The target is a helix-turn-helix transcriptional regulator from Bacteria.

Target sequence: MKCAARRRIVDLGKVFAALADDSRRKVIASLAADSEDQEHACGSFDLPVKKATRTHHFRVLREAGLVVQRDHGNGSTLRLRRTDIEEHCPGLLRILVTERDDQAGLGDSGGPGAPGEGRTEP

Starting design, a 65-residue minibinder: PSKEEVADLLQEVLEEKDIVVKKSPDPEYAREFMSIFRLYIAGDYDEAAEKARRYLEKLRRKRNQ

Predicted complex (target, then binder):
Amino acid sequence: MKCAARRRIVDLGKVFAALADDSRRKVIASLAADSEDQEHACGSFDLPVKKATRTHHFRVLREAGLVVQRDHGNGSTLRLRRTDIEEHCPGLLRILVTERDDQAGLGDSGGPGAPGEGRTEP
Amino acid sequence: PSKEEVADLLQEVLEEKDIVVKKSPDPEYAREFMSIFRLYIAGDYDEAAEKARRYLEKLRRKRNQ
């Protein structure tokens, strides 16, 4: 049995359970909106939850095969497993991005997350 | 229908939708999938399966056009 042929067996139940949470869908949608699939610092996601809950969310996403987490000594990053997701759940990422865009279009708050009231940041 | 059967239906919806959207993009497909997905998350498997099957019929008709 070849390791490449079994890279990561996608468990649909795990994938859909991982996406049941609003925060986890937001993380995936943010990653999916980056067409270059760059690494994103784990702290860069605007999640209104405690650090322990954030760590749990990232573990769930990782165990479902949706992201790769890398440790850099000074923090961790996430990268979307786009190719695997598109193979097993084609078009799902576009659905999540569309959901995010529709939710953002409902309010005057506009863009993703608060922009910091337009103040200059150091 | 079981949770697993509904999950398989959701995957079928994704596969058919992906083919149809590539031929004729329509943002309504995202809302339809999320509608079914929310039923699945809530545990309303009978309703989720009903909606998924009906939507699959629609998608398969569009695919064959």

In this document, both the structures and the effects on binding are computational inferences, not observations.

### K23->R

The first mutant carries K23->R, near the end of the binder's helix 1, and its predicted effect is negative. Neither the original lysine nor the arginine holds a steady contact with the target. Both are positively charged, so little changes chemically. Elsewhere, binder Y29 gains a contact with target I95 while binder K17 loses one. These small shifts do not clearly explain the result. The starting design remains the parent sequence.

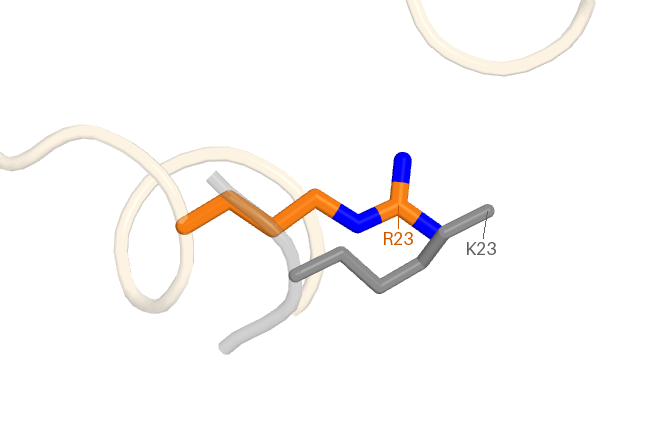
Close-up of K23->R, with the old side chain in gray and the new one in orange; no target residue (blue) is close enough to be drawn. In every panel, a dashed line is a polar contact in that particular model; some don't hold up in repeat predictions, and the text doesn't count them.

### L14->I / M34->R

This mutant combines L14->I in helix 1 with M34->R in helix 2, and predicted binding is reduced. In the parent sequence, L14 lies against target C89 and L92, and M34 against target I95 and E99. In the mutant the binder sits differently on the target: I14 meets G13, while R34 reaches C89, G91 and I95 and hydrogen-bonds to the backbone of P90. The new contacts evidently do not compensate, but the two substitutions cannot be judged separately. Both are dropped.

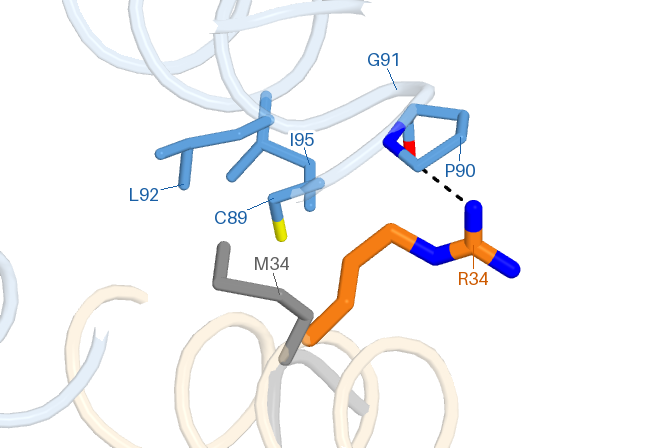
Close-up of M34->R, the old binder laid onto the new pose, with target residues C89, P90, G91, L92 and I95.

### D18->E

With D18->E, in helix 1, the modelled interaction gets stronger. The original aspartate rests on target P90. Glutamate keeps that contact and adds a salt bridge with target R94, although binder F33 loses its contact with target L92. The likely reason is reach: glutamate carries the same negative charge on a longer side chain, which brings it to the arginine. E18 is carried forward in the new parent sequence.

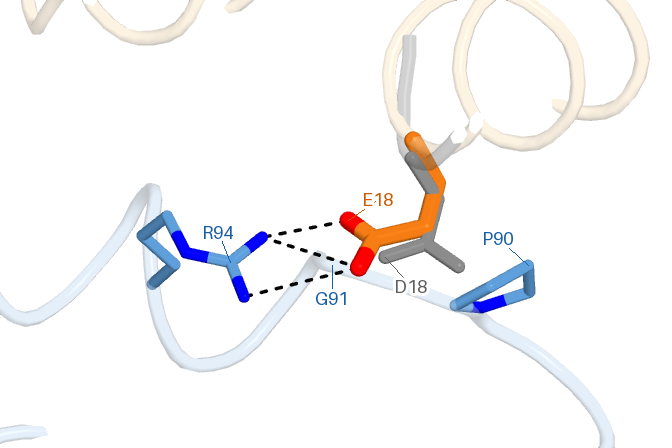
Close-up of D18->E, with target residues P90, G91 and R94.

### L14->V

The substitution L14->V, in helix 1, weakens the modelled interaction severely. The parent leucine packs against target C89 and L92, a greasy patch. For the valine mutant the prediction settles on no reliable placement, so its contacts cannot be read. Valine is also hydrophobic but smaller, and may fill this patch less well. L14 stays.

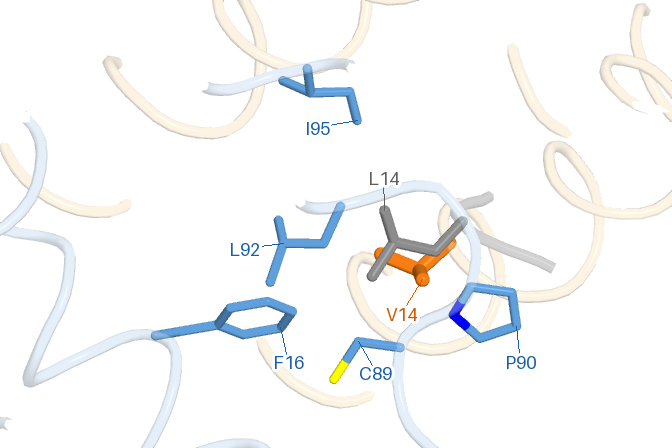
Close-up of L14->V, with target residues F16, C89, P90, L92 and I95.

### F37->L

Replacing an aromatic side chain with an aliphatic one, F37->L in helix 2 has a negative predicted effect. F37 packs on target F16 and L19; L37 keeps F16 but loses L19. Binder F33 regains contact with target L92, which does not make up the difference. Leucine is hydrophobic too, so the loss probably reflects its smaller size and missing aromatic ring. The parent sequence keeps F37.

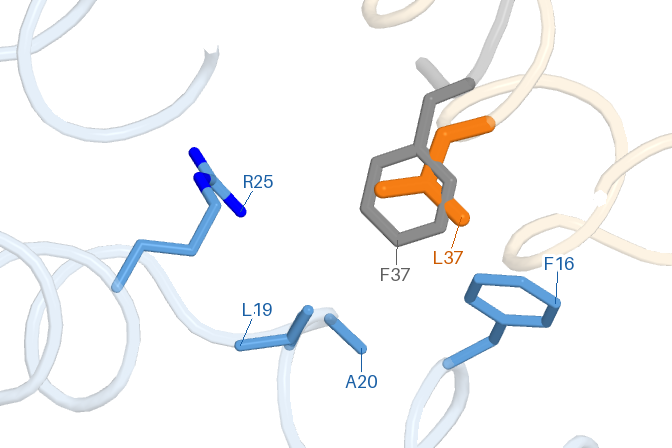
Close-up of F37->L, with target residues F16, L19, A20 and R25.

### Q11->D

For the mutant Q11->D, in helix 1, predicted binding is sharply reduced. Q11 packs on target L12 and its side chain hydrogen-bonds to the backbone of target H88. D11 still touches L12, but the hydrogen bond is gone. The salt bridge between binder R31 and target D102 also disappears, while binder R38 no longer sits close to the like-charged target R25. The shorter, charged aspartate probably cannot replace what glutamine does here. Q11 is retained.

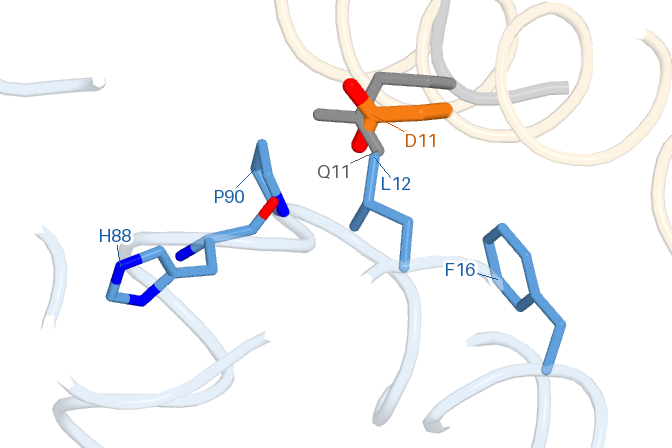
Close-up of Q11->D, with target residues L12, F16, H88 and P90.

### A30->S / K51->R

Two substitutions come together here, A30->S in helix 2 and K51->R in helix 3, and predicted binding is improved. S30 keeps the alanine's contacts with target I95 and T98, as might be expected of another small residue. Position 51 has no steady target contact before or after. Around them, binder L14 gains contact with target G91, and binder M34 trades target R25 for E99. The contacts do not show which substitution helps, so the credit stays shared. Both enter the parent sequence.

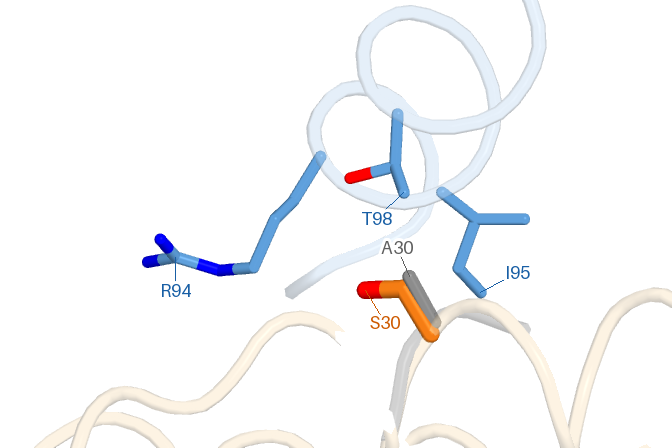
Close-up of A30->S, with target residues R94, I95 and T98.

### M34->E

M34->E, in the middle of helix 2, makes the modelled interaction much weaker. The methionine packs on target I95 and E99. With glutamate, no dependable placement emerges, so there are no contacts to compare. Setting a negative charge beside the acidic E99 is a plausible cause. That argument would not cover the earlier M34->R, which was tested only alongside L14->I. M34 remains.

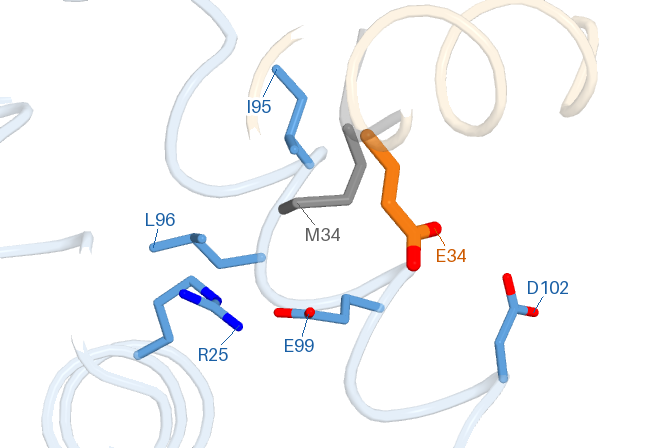
Close-up of M34->E, the mutant laid onto the earlier design's pose, with target residues R25, I95, L96, E99 and D102.

### A7->Y

In the mutant A7->Y, near the start of helix 1, predicted binding is greatly reduced, even though the contacts grow. A7 packs on target F16 alone. Y7 touches target L12, G13 and F16, and its side chain hydrogen-bonds to the backbone of G13. The contact list therefore does not explain the loss; the cost of fitting a much bulkier side chain into this spot may be part of it. The parent sequence keeps its alanine.

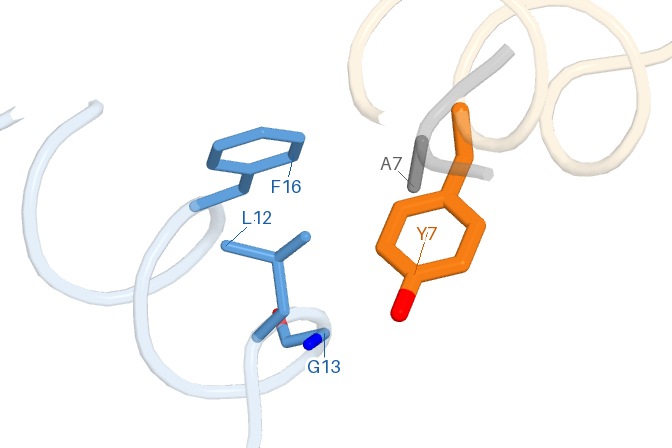
Close-up of A7->Y, with target residues L12, G13 and F16.

### E5->D

The E5->D substitution, in helix 1, leaves predicted binding essentially unchanged. Neither residue makes a steady contact with the target, and both carry a negative charge, so a neutral result is unsurprising. With nothing gained, E5 stays in the parent sequence.

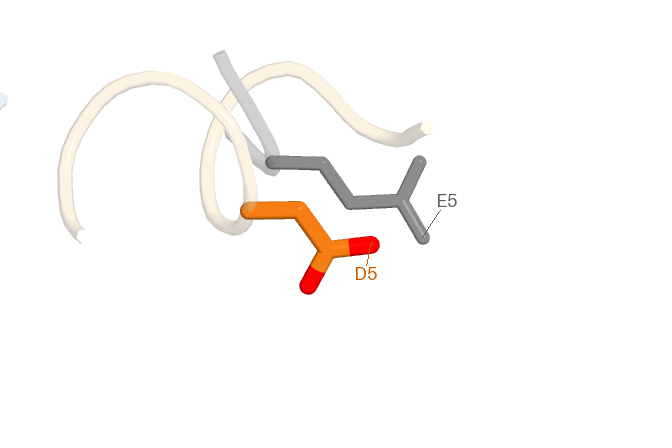
Close-up of E5->D, where no target residue is close enough to be drawn.

### E18->T

Returning to position 18, E18->T has a negative predicted effect. The glutamate packs on target P90 and G91 and forms a salt bridge with target R94. T18 still packs on P90 and hydrogen-bonds to its backbone, but being uncharged it cannot keep the salt bridge. Binder L14 also loses target G91, while binder K17 no longer lies close to the like-charged R94. The missing salt bridge is the likeliest reason for the decline. E18 is kept.

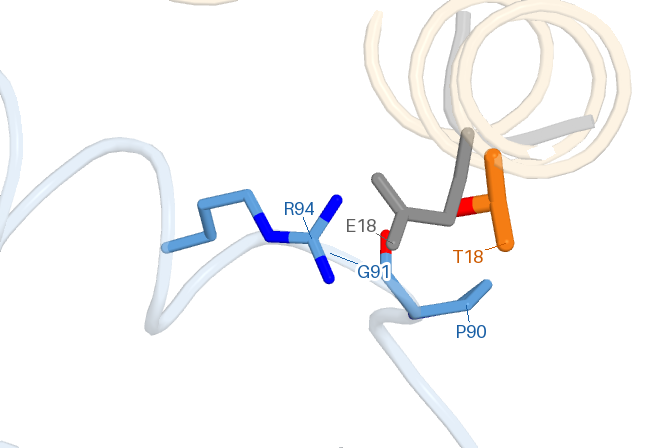
Close-up of E18->T, with target residues P90, G91 and R94.

### L14->F / E18->D

A double mutant in helix 1, L14->F / E18->D, weakens the modelled interaction severely. In the parent sequence, L14 now packs on target C89, P90, G91, L92 and I95, and E18 bridges to R94. Here the binder shifts on the target: F14 touches only L12, and D18 has no steady contact. Binder A7 loses target F16 and binder V21 loses R94, though binder F33 gains F16. The larger phenylalanine may not fit leucine's place, but the substitutions were not separated. Neither is adopted.

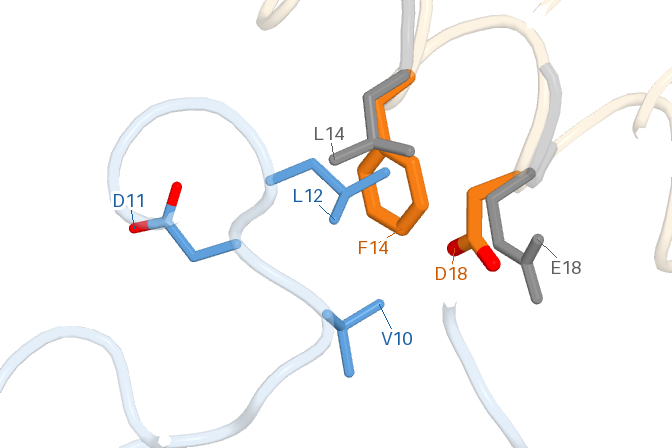
Close-up of L14->F / E18->D, the old binder laid onto the new pose, with target residues V10, D11 and L12.

### I41->Y

I41->Y, in helix 2, reduces predicted binding despite adding contacts. The isoleucine packs on target A20. Tyrosine keeps A20, packs on target R25 and hydrogen-bonds to it as well. The contacts alone would suggest a gain, so they do not account for the result; the extra bulk may carry a cost they do not show. I41 stays.

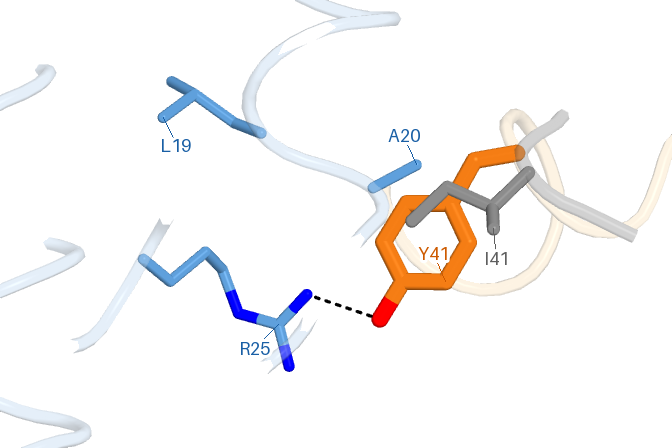
Close-up of I41->Y, with target residues L19, A20 and R25.

### L10->A

Trimming a helix 1 side chain, the mutant L10->A shows a large drop in predicted binding. L10 packs on target F16. A10 still touches that phenylalanine, but the binder as a whole adopts a different position. Alanine offers far less hydrophobic surface, probably too little to hold the original arrangement. L10 is retained.

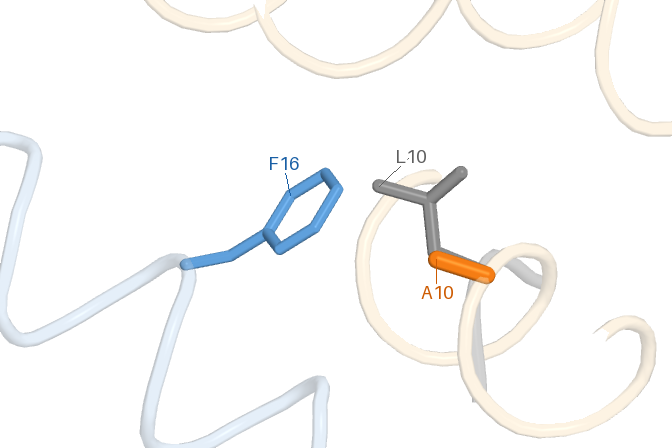
Close-up of L10->A, the old binder laid onto the new pose, with target residue F16.

### Q11->I / R38->Y

This mutant pairs Q11->I in helix 1 with R38->Y in helix 2, and its predicted effect is negative. I11 packs on target L12 and also reaches F16, but loses the glutamine's hydrogen bond to the backbone of H88. R38 forms a salt bridge with target E99 while lying close to the like-charged R25; Y38 offers E99 only a hydrogen bond. Binder L14 also loses target G91. Losing these polar links probably outweighs the added greasy contact, though each substitution's share is unknown. The parent sequence stands.

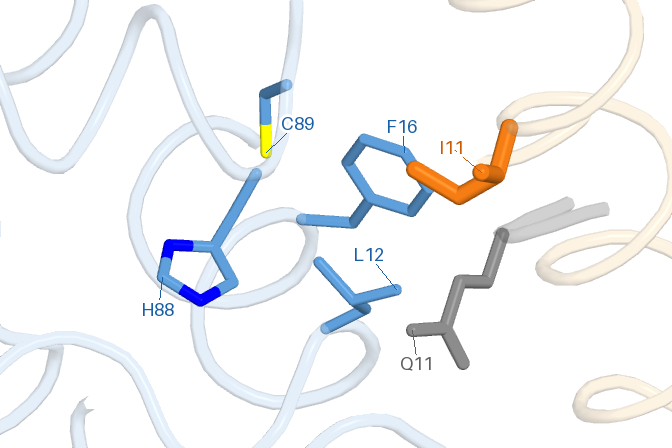
Close-up of Q11->I, with target residues L12, F16, H88 and C89.

### L14->Q / V21->E

With L14->Q / V21->E, both in helix 1, the modelled interaction becomes much weaker. L14 covers target C89, P90, G91, L92 and I95, while V21 packs on R94. The mutant has no trustworthy placement, so its contacts are unknown. Polar glutamine probably suits the largely hydrophobic patch under L14 poorly. The effect of V21->E cannot be separated out. Neither substitution is kept.

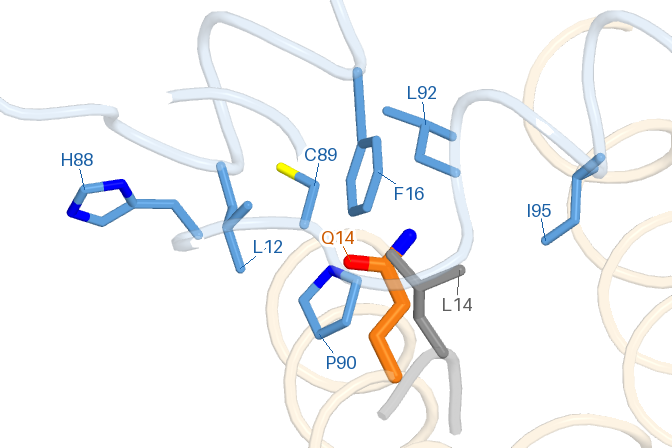
Close-up of L14->Q, with target residues L12, F16, H88, C89, P90, L92 and I95.

### K17->Q

K17->Q, in helix 1, has a positive predicted effect. The lysine packs on target I95 but lies close to target R94, another positive charge. Q17 makes only marginal contact with I95, and binder L14 and E18 both lose target G91. The gain therefore does not come from more contacts; removing the repulsion between like charges is the likely reason. Q17 joins the parent sequence.

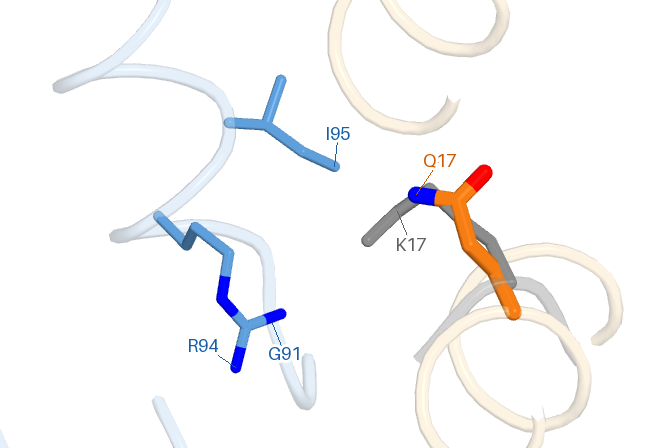
Close-up of K17->Q, with target residues G91, R94 and I95.

### L10->V

In the mutant L10->V, a milder trim in helix 1, predicted binding is reduced. Both leucine and valine pack on target F16, but binder M34 loses its contact with target E99. Valine's smaller side chain probably covers the phenylalanine less fully. L10 is kept again.

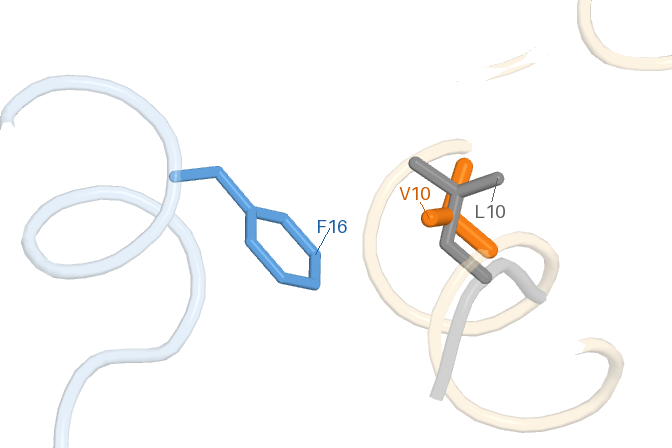
Close-up of L10->V, with target residue F16.

### P27->H

At the edge of the interface, P27->H in helix 2 leaves predicted binding about the same. Proline and histidine alike only graze target T98, so there is little contact to win or lose here. The parent sequence keeps P27.

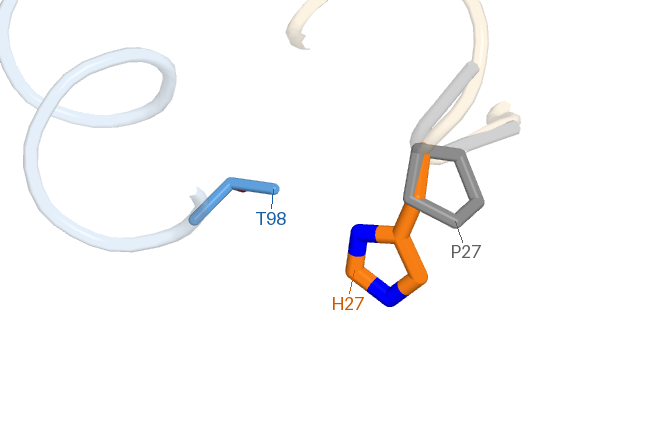
Close-up of P27->H, with target residue T98.

### The final design

The best design carries K17->Q, D18->E, A30->S and K51->R, and its predicted binding is much improved over the starting design.

Final design: PSKEEVADLLQEVLEEQEIVVKKSPDPEYSREFMSIFRLYIAGDYDEAAERARRYLEKLRRKRNQ

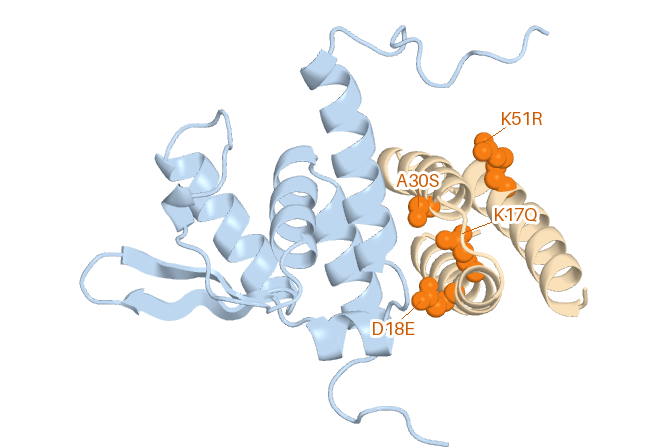
The whole final complex, with the target in pale blue, the binder in pale orange and the side chains that differ from the starting design as orange spheres.

### What this target wants from a binder

The predictions favor a two-helix grip with a hydrophobic core. In helix 1, L10 covers target F16 and L14 covers C89 and L92. Both positions favor leucine: shorter side chains at 10 lose out, as does valine at 14, while isoleucine, phenylalanine and glutamine at 14 fail only in company with other substitutions. In helix 2, F37 favors an aromatic ring against F16 and L19. A7 and I41 favor their present size over tyrosine, even where tyrosine adds contacts.

Around this core, charge and polarity matter. Position 18 favors a negative side chain long enough to bridge to target R94; position 17, near the same arginine, favors neutral glutamine over lysine. Q11 favors its hydrogen bond to the backbone of H88. M34 favors staying uncharged beside E99, clearly against glutamate and less certainly against arginine. R38 appears useful for its salt bridge with E99, but was changed only together with Q11.

Serine is well tolerated at 30, though its benefit is not separated from that of arginine at 51. Positions 5 and 27 matter little in the substitutions tried, while 23 shows that even a residue without steady contacts can affect the prediction. Above all, the predictions advise against shrinking the leucines, crowding tight spots or placing like charges together, and against judging a design by its number of contacts alone.